The binder covers a surface on a DUF6497 family protein from Roseobacteraceae that is built from a helix, neighboring strand residues and the C-terminal tail of the sequence shown, which may be one domain of the protein. Aromatic side chains lie among acidic ones across this patch. The binder is a nanobody (VHH) of 115 residues.

Target sequence: MSSALANPLPVDLPSGQDVSLQEVLLDEGTGELWVRFRFLAPQIARDAALISYEQAAPDMDYLCQTLALAYLRQHDLDPSRVVISLADRDVAFGQMDASATQFFESYRPDGDSCIWEAF

Starting nanobody: EVQLVESGGGLVQAGESLRLSCAASGSTDGIIVMGWYRQPPGKQREGVAAINFRGRLAYAESVKGRFAISKANAKNTVYLQMNSLRPEDTAVYYCKVTKGGDAYWGQGTQVTVSS

Here is the predicted structure of the unmutated complex.
């Protein structure tokens, strides 16, 4: 059983799952600053069938609204996008892993809000 | 496995309105996003509007305030109300649905706005 996390975030996510922050990437590859918050979330694994995308979507909203916005303020960052990603295993950014389950959402930070962006 | 049928395109004059419809059928359980993209003549396909399974809306900046996306109750049908149309809105409009990790596209409907 490998769903336990070494350093789970001390938050009550809407789904009840535990996640840990793997890294925060400052990505300027598009010509704009995107800040990517990458989380390890073992319970979204396809073989565990515990947390579906529908259940995890509110978690990603919550993480953007709370953790990500606070991080931006603390570090005086003004990105055009925040990306929240969950992965069931450690996947290096930019690598393909067909066995990994990954969920993500993009947001535009707007003051104290994360505005969901489909494009 | 998901079939999409767009309708409502046509030829109109600048300033007029059109309403596009997209009906999803087949294996529609688990749809998480429905939306509209467009491809103007000689340009890349671009996002226009989307609605997710929680009712959250997204719009391209160029259409905010003029276009409105909505979803019919329990029908897996999405609409795009296009008001104050401009010649630059001329494009083939495509319905897109996301289910799981897969995207499904309609065949497209032509919208032409004359000055």
């Amino acid at each position: 059983m490998s769903s336990a996390l070494a350093n789970p975030l001390p938050v009550d996510l809407p789904s009840g799952q535990d996640v840990s922050l793997q890294e925060v990437l400052l990505d300027e590859g598009t010509g704009e600053l995107w800040v990517r918050f990458r989380f390890l979330a073992p319970q979204i694994a396809r073989d565990a069938a515990l947390i579906s995308y529908e259940q995890a979507a509110p978690d990603m909203d919550y993480l953007c609204q709370t953790l990500a916005l606070a991080y931006l303020r603390q570090h005086d960052l003004d990105p055009s996008r925040v990306v929240i990603s969950l992965a069931d295993r450690d996947v290096a950014f930019g690598q393909m892993d067909a066995s990994a389950t990954q969920f993500f959402e993009s947001y535009r930070p707007d003051g104290d809000s994360c505005i969901w962006e489909a494009f | 496995e998901v079939q999409l049928v767009e309708s409502g395109g046509g030829l109109v004059q600048a300033g007029e309105s059109l309403r596009l419809s997209c009906a999803a059928s087949g294996s529609t359980d688990g749809i998480i996003v429905m939306g509209w993209y467009r491809q103007p003549p000689g340009k890349q396909r671009e996002g226009v509007a989307a609605i997710n399974f929680r009712g959250r809306l997204a719009y391209a900046e160029s259409v905010k305030g003029r276009f409105a996306i909505s979803k019919a109750n329990a029908k897996n049908t999405v609409y795009l109300q296009m008001n104050s149309l401009r010649p630059e809105d001329t494009a083939v409009y495509y319905c897109k649905v996301t289910k799981g990790g897969d995207a499904y596209w309609g065949q497209g409907t032509q919208v032409t706005v004359s000055s």

All structures and outcomes here are computed, with each verdict resting on a prediction of the interface and none on an experiment. Residues are numbered sequentially along each chain, not by an antibody scheme.

In the starting model, binder Ile32 in CDR1 rests on Tyr53 of the target helix, and binder Phe53 in CDR2 lies across target Tyr53, Glu54 and Ala57. Binder Arg54 and Arg56 form salt bridges with target Asp61. Target Trp116 is surrounded by binder Val33, Ala50, Asn52, Arg56 and Ala58, while target Phe119 meets binder Tyr37 and Ala50. Each trial makes one edit to the incumbent, the best design so far.

Trial 1 changes binder Val33 to Thr in CDR1, and the edit is computed to be unfavorable. Valine packs against target Trp116, whereas the threonine variant cannot be placed on the target with confidence. The side chains are similar in shape, so the likely cost is a polar hydroxyl where a methyl group suits the indole ring.

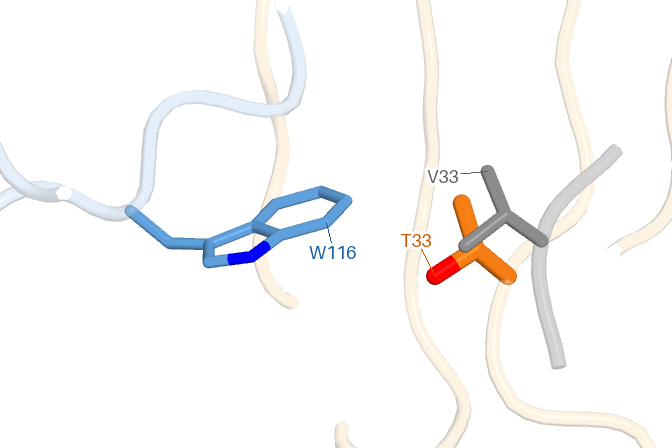
Binder Val33 to Thr beside target Trp116, with the old side chain in gray, the new one in orange and the target in blue. Each close-up shows one of several predicted models, with close polar atoms joined by dashes; the text goes by what most predictions agree on, which may be fewer bonds.

In trial 2, binder Arg54 to Lys in CDR2 is computed to be unfavorable. Arginine lies against target Pro58 and pairs with target Asp61, and the lysine variant yields no reliable arrangement of the complex. Since lysine keeps the positive charge, the reach or the flat, hydrogen-bonding guanidinium group of arginine probably matters.

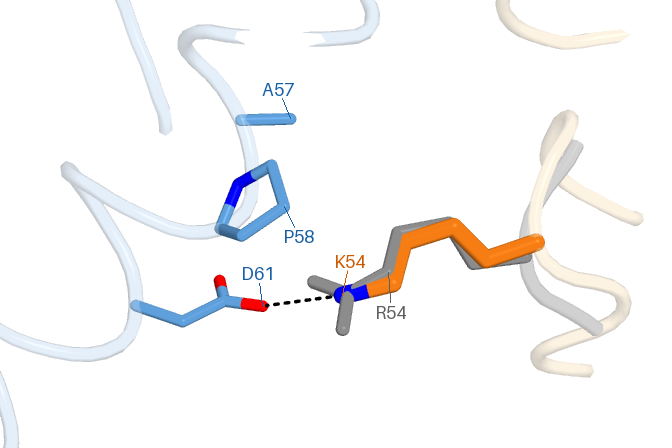
Binder Arg54 to Lys, with target Ala57, Pro58 and Asp61.

Binder Gly30 to Ala, the CDR1 edit of trial 3, is computed to be neutral. Glycine only grazes target Glu54, so there may be little to gain or lose here, although the variant's placement is too uncertain to show what the methyl group does. Glycine stays.

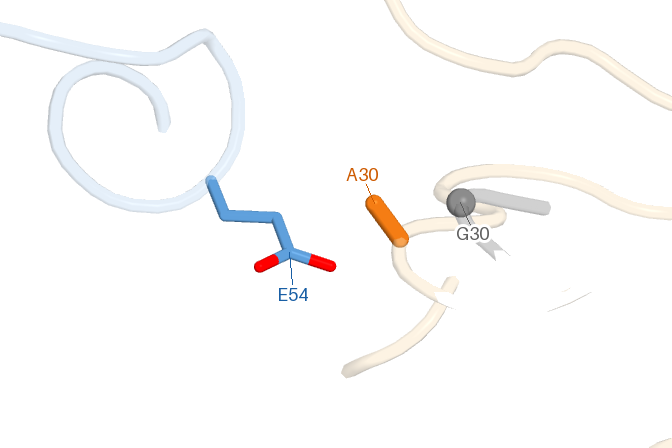
Binder Gly30 to Ala near target Glu54.

Trial 4 takes binder Ile32 to Phe, with a result computed to be unfavorable. Isoleucine sits against target Tyr53, and no dependable contacts can be assigned to phenylalanine. Both are hydrophobic, which suggests that the larger, rigid ring fits poorly against the helix.

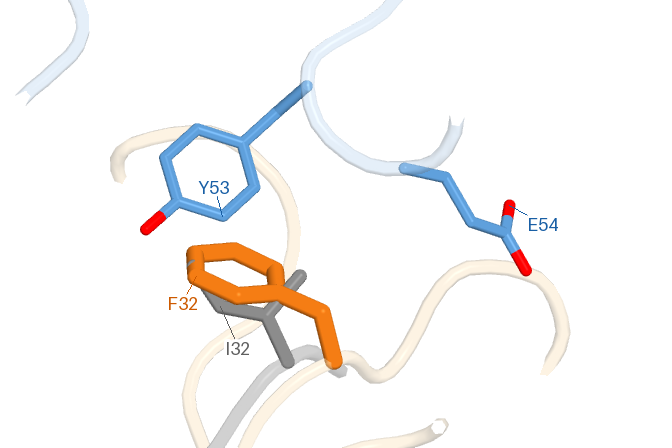
Binder Ile32 to Phe, with target Tyr53 and Glu54.

For trial 5, the edit is binder Ala58 to Trp in CDR2, and it is computed to be unfavorable. The small alanine fits against target Trp116 and Ala118. The prediction does not settle on a binding geometry for the variant, plausibly because an indole is too bulky to sit so close to the target's tail.

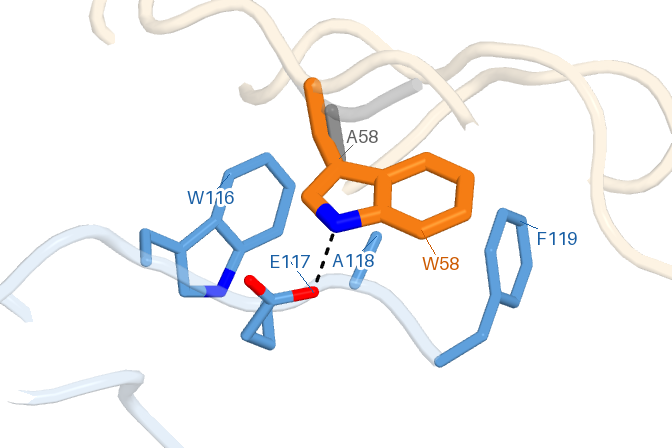
Binder Ala58 to Trp alongside target Trp116, Glu117, Ala118 and Phe119.

Changing binder Leu57 to Phe in trial 6 is computed to be neutral. This CDR2 residue has only marginal contact with target Trp116 before and after the edit, so the ring appears to add nothing to the interface. The starting design remains the incumbent.

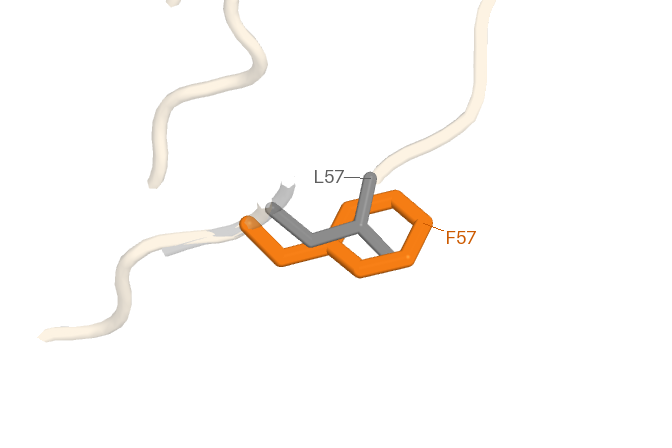
Binder Leu57 to Phe, with no target residue near enough to be drawn.

Trial 7 changes binder Ala58 to Ser, and the edit is computed to be favorable. Serine keeps the packing against target Trp116 and Ala118 and adds a hydrogen bond to the backbone of Ala118. It seems small enough for the site while offering a hydroxyl to the target's main chain. The Ser58 design becomes the incumbent.

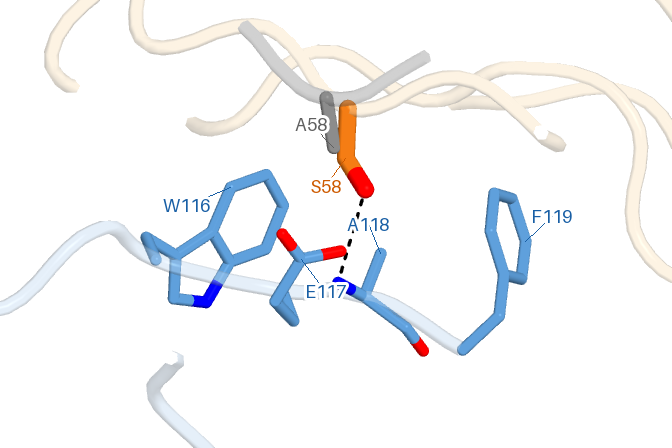
Binder Ala58 to Ser alongside target Trp116, Glu117, Ala118 and Phe119.

In trial 8, binder Arg54 to Phe is computed to be unfavorable. Arginine supplies both packing against target Pro58 and a salt bridge to target Asp61. The variant has no trustworthy docked position, but a phenyl ring cannot pair with a carboxylate, and that loss is a reasonable explanation.

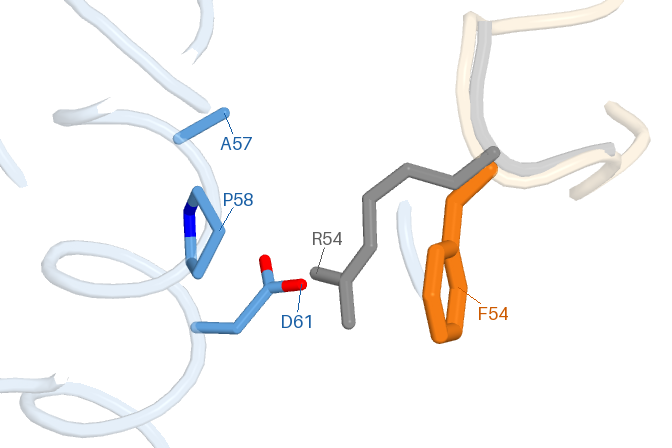
Binder Arg54 to Phe, overlaid on the earlier design's pose, with target Ala57, Pro58 and Asp61.

Binder Ile32 to Leu, in trial 9, is computed to be favorable. In the incumbent, isoleucine touches target Tyr53 and Glu54, and leucine keeps the same partners. The visible gain lies elsewhere, in a new hydrogen bond from binder Ser58 to the backbone of target Trp116. Moving the side chain's branch point may let the nanobody seat a little differently. Leu32 is carried forward with Ser58.

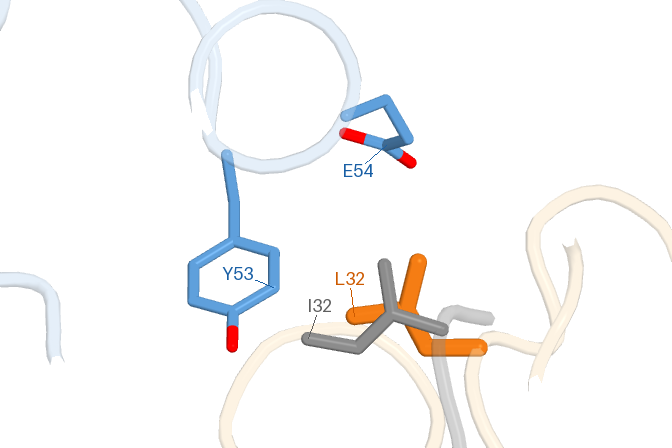
Binder Ile32 to Leu, with target Tyr53 and Glu54.

Trial 10 reverts binder Ser58 to Ala, a change computed to be unfavorable. Alanine still touches target Trp116 and Ala118, but it gives up the hydrogen bonds to their backbones and the contact with target Glu117. This supports a role for the hydroxyl with Leu32 in place as well.

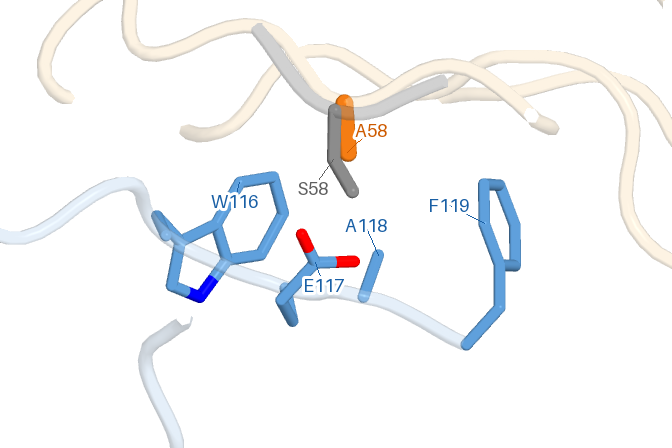
Binder Ser58 to Ala alongside target Trp116, Glu117, Ala118 and Phe119.

The edit in trial 11, binder Leu32 to Gln, is computed to be strongly unfavorable. Glutamine stays against target Tyr53 but loses target Glu54. Farther away, binder Ala50 parts from target Trp116, binder Arg54 leaves target Pro58, and binder Ser58 loses its hydrogen bond to the Trp116 backbone. A polar amide at this position apparently disturbs the seating of CDR2 too.

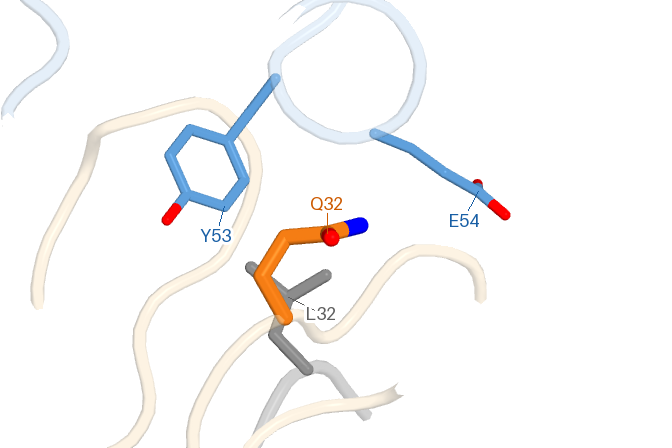
Binder Leu32 to Gln, with target Tyr53 and Glu54.

Trial 12 changes binder Gly30 to Lys and is computed to be neutral. Like glycine, lysine merely brushes target Glu54, and no salt bridge appears despite the opposite charges. The position seems too peripheral to matter much, and the edit is not kept.

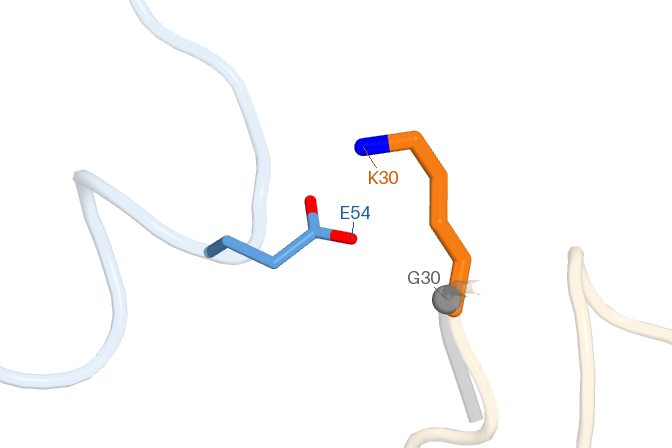
Binder Gly30 to Lys near target Glu54.

In trial 13, binder Ser58 to Asp is computed to be strongly unfavorable. Aspartate lies along target Trp116 through Phe119 and retains a hydrogen bond to the Ala118 backbone, but it brings a negative charge close to target Glu117. The bond to the Trp116 backbone disappears, as does the packing of binder Ala50 against that tryptophan. Charge repulsion and the loss of the hydroxyl donor probably outweigh the broader contact.

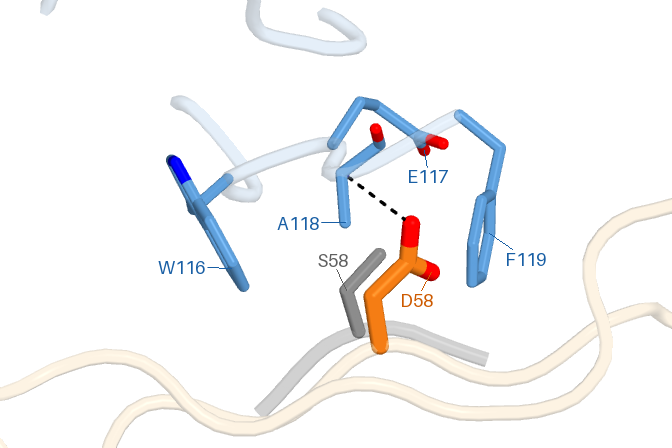
Binder Ser58 to Asp alongside target Trp116, Glu117, Ala118 and Phe119.

Trial 14 repeats binder Arg54 to Lys, now with Leu32 and Ser58 present, and the edit is computed to be strongly unfavorable. Arginine engages target Pro58 and Asp61, while the lysine variant again cannot be positioned reliably. As in trial 2, positive charge alone seems insufficient.

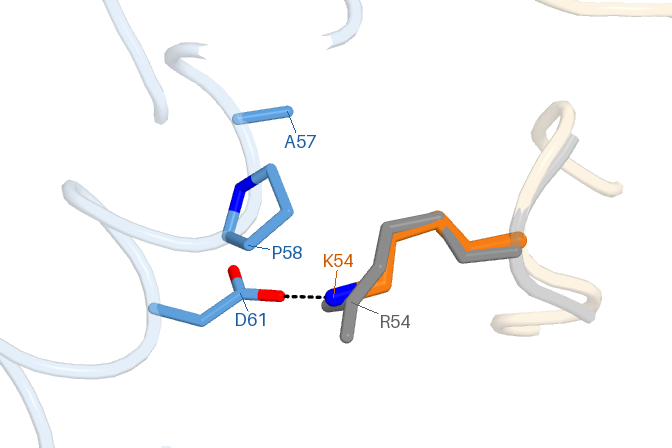
Binder Arg54 to Lys, with target Ala57, Pro58 and Asp61.

Changing binder Ile51 to Pro in CDR2, in trial 15, is computed to be strongly unfavorable. Isoleucine hardly reaches target Trp116 and the variant's placement is uncertain, so the contacts do not explain the result. Proline restricts the backbone and removes an amide hydrogen, which may distort the segment that presents binder Ala50 and Asn52.

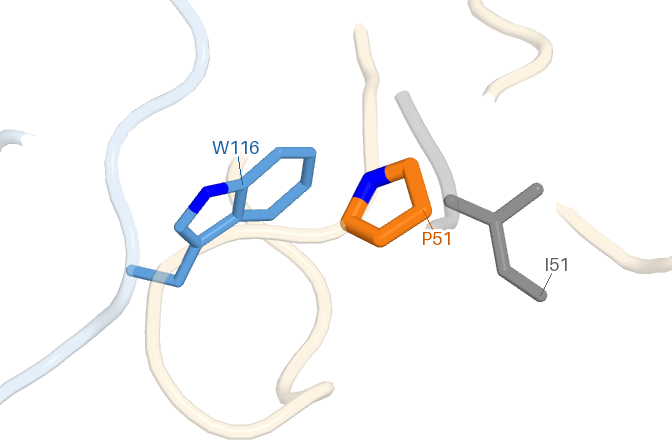
Binder Ile51 to Pro, overlaid on the earlier design's pose, with target Trp116.

Trial 16 takes binder Arg56 to Gln in CDR2, an edit computed to be favorable. Glutamine preserves the packing against target Trp116 and replaces the salt bridge to target Asp61 with a hydrogen bond. Binder Arg54 meanwhile gains contact with target Ala57 and a salt bridge to target Glu105. Removing a neighboring positive charge may free Arg54 to take up a better position. Gln56 joins the incumbent.

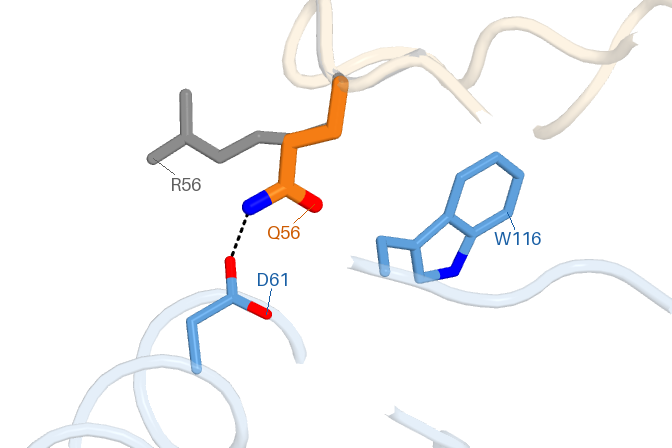
Binder Arg56 to Gln, with target Asp61 and Trp116.

The best design overall combines Ile32 to Leu, Arg56 to Gln and Ala58 to Ser. It is computed to be far more favorable than the starting nanobody, and its interface is predicted with moderate confidence.

Final nanobody: EVQLVESGGGLVQAGESLRLSCAASGSTDGILVMGWYRQPPGKQREGVAAINFRGQLSYAESVKGRFAISKANAKNTVYLQMNSLRPEDTAVYYCKVTKGGDAYWGQGTQVTVSS

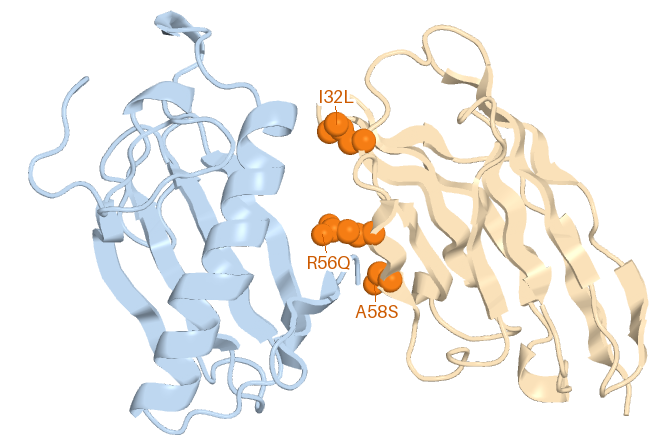
The whole final complex, with the target in pale blue, the binder in pale orange and the side chains that differ from the start as orange spheres.

The predictions favor a binder that covers this target's aromatic residues and places specific polar groups beside them. Against the helix, binder position 32 does best with an aliphatic side chain on target Tyr53 and Glu54, leucine ahead of isoleucine. Position 54 favors arginine, which in the final model pairs with target Asp61 and Glu105, while position 56 does better with neutral, hydrogen-bonding glutamine than with another arginine. At the tail, position 58 favors a small hydroxyl that reaches the backbone of target Trp116 and Ala118, and position 33 favors nonpolar valine against Trp116. Binder Tyr37, Ala50, Asn52 and Phe53 also carry the modelled interface, although no trial tests them.

The edits tried at binder positions 30 and 57 offer no computed benefit. The predictions argue against polar replacements at 32 and 33, large aromatic rings at 32 and 58, lysine or phenylalanine at 54, proline at 51, and a negative charge at 58 next to target Glu117.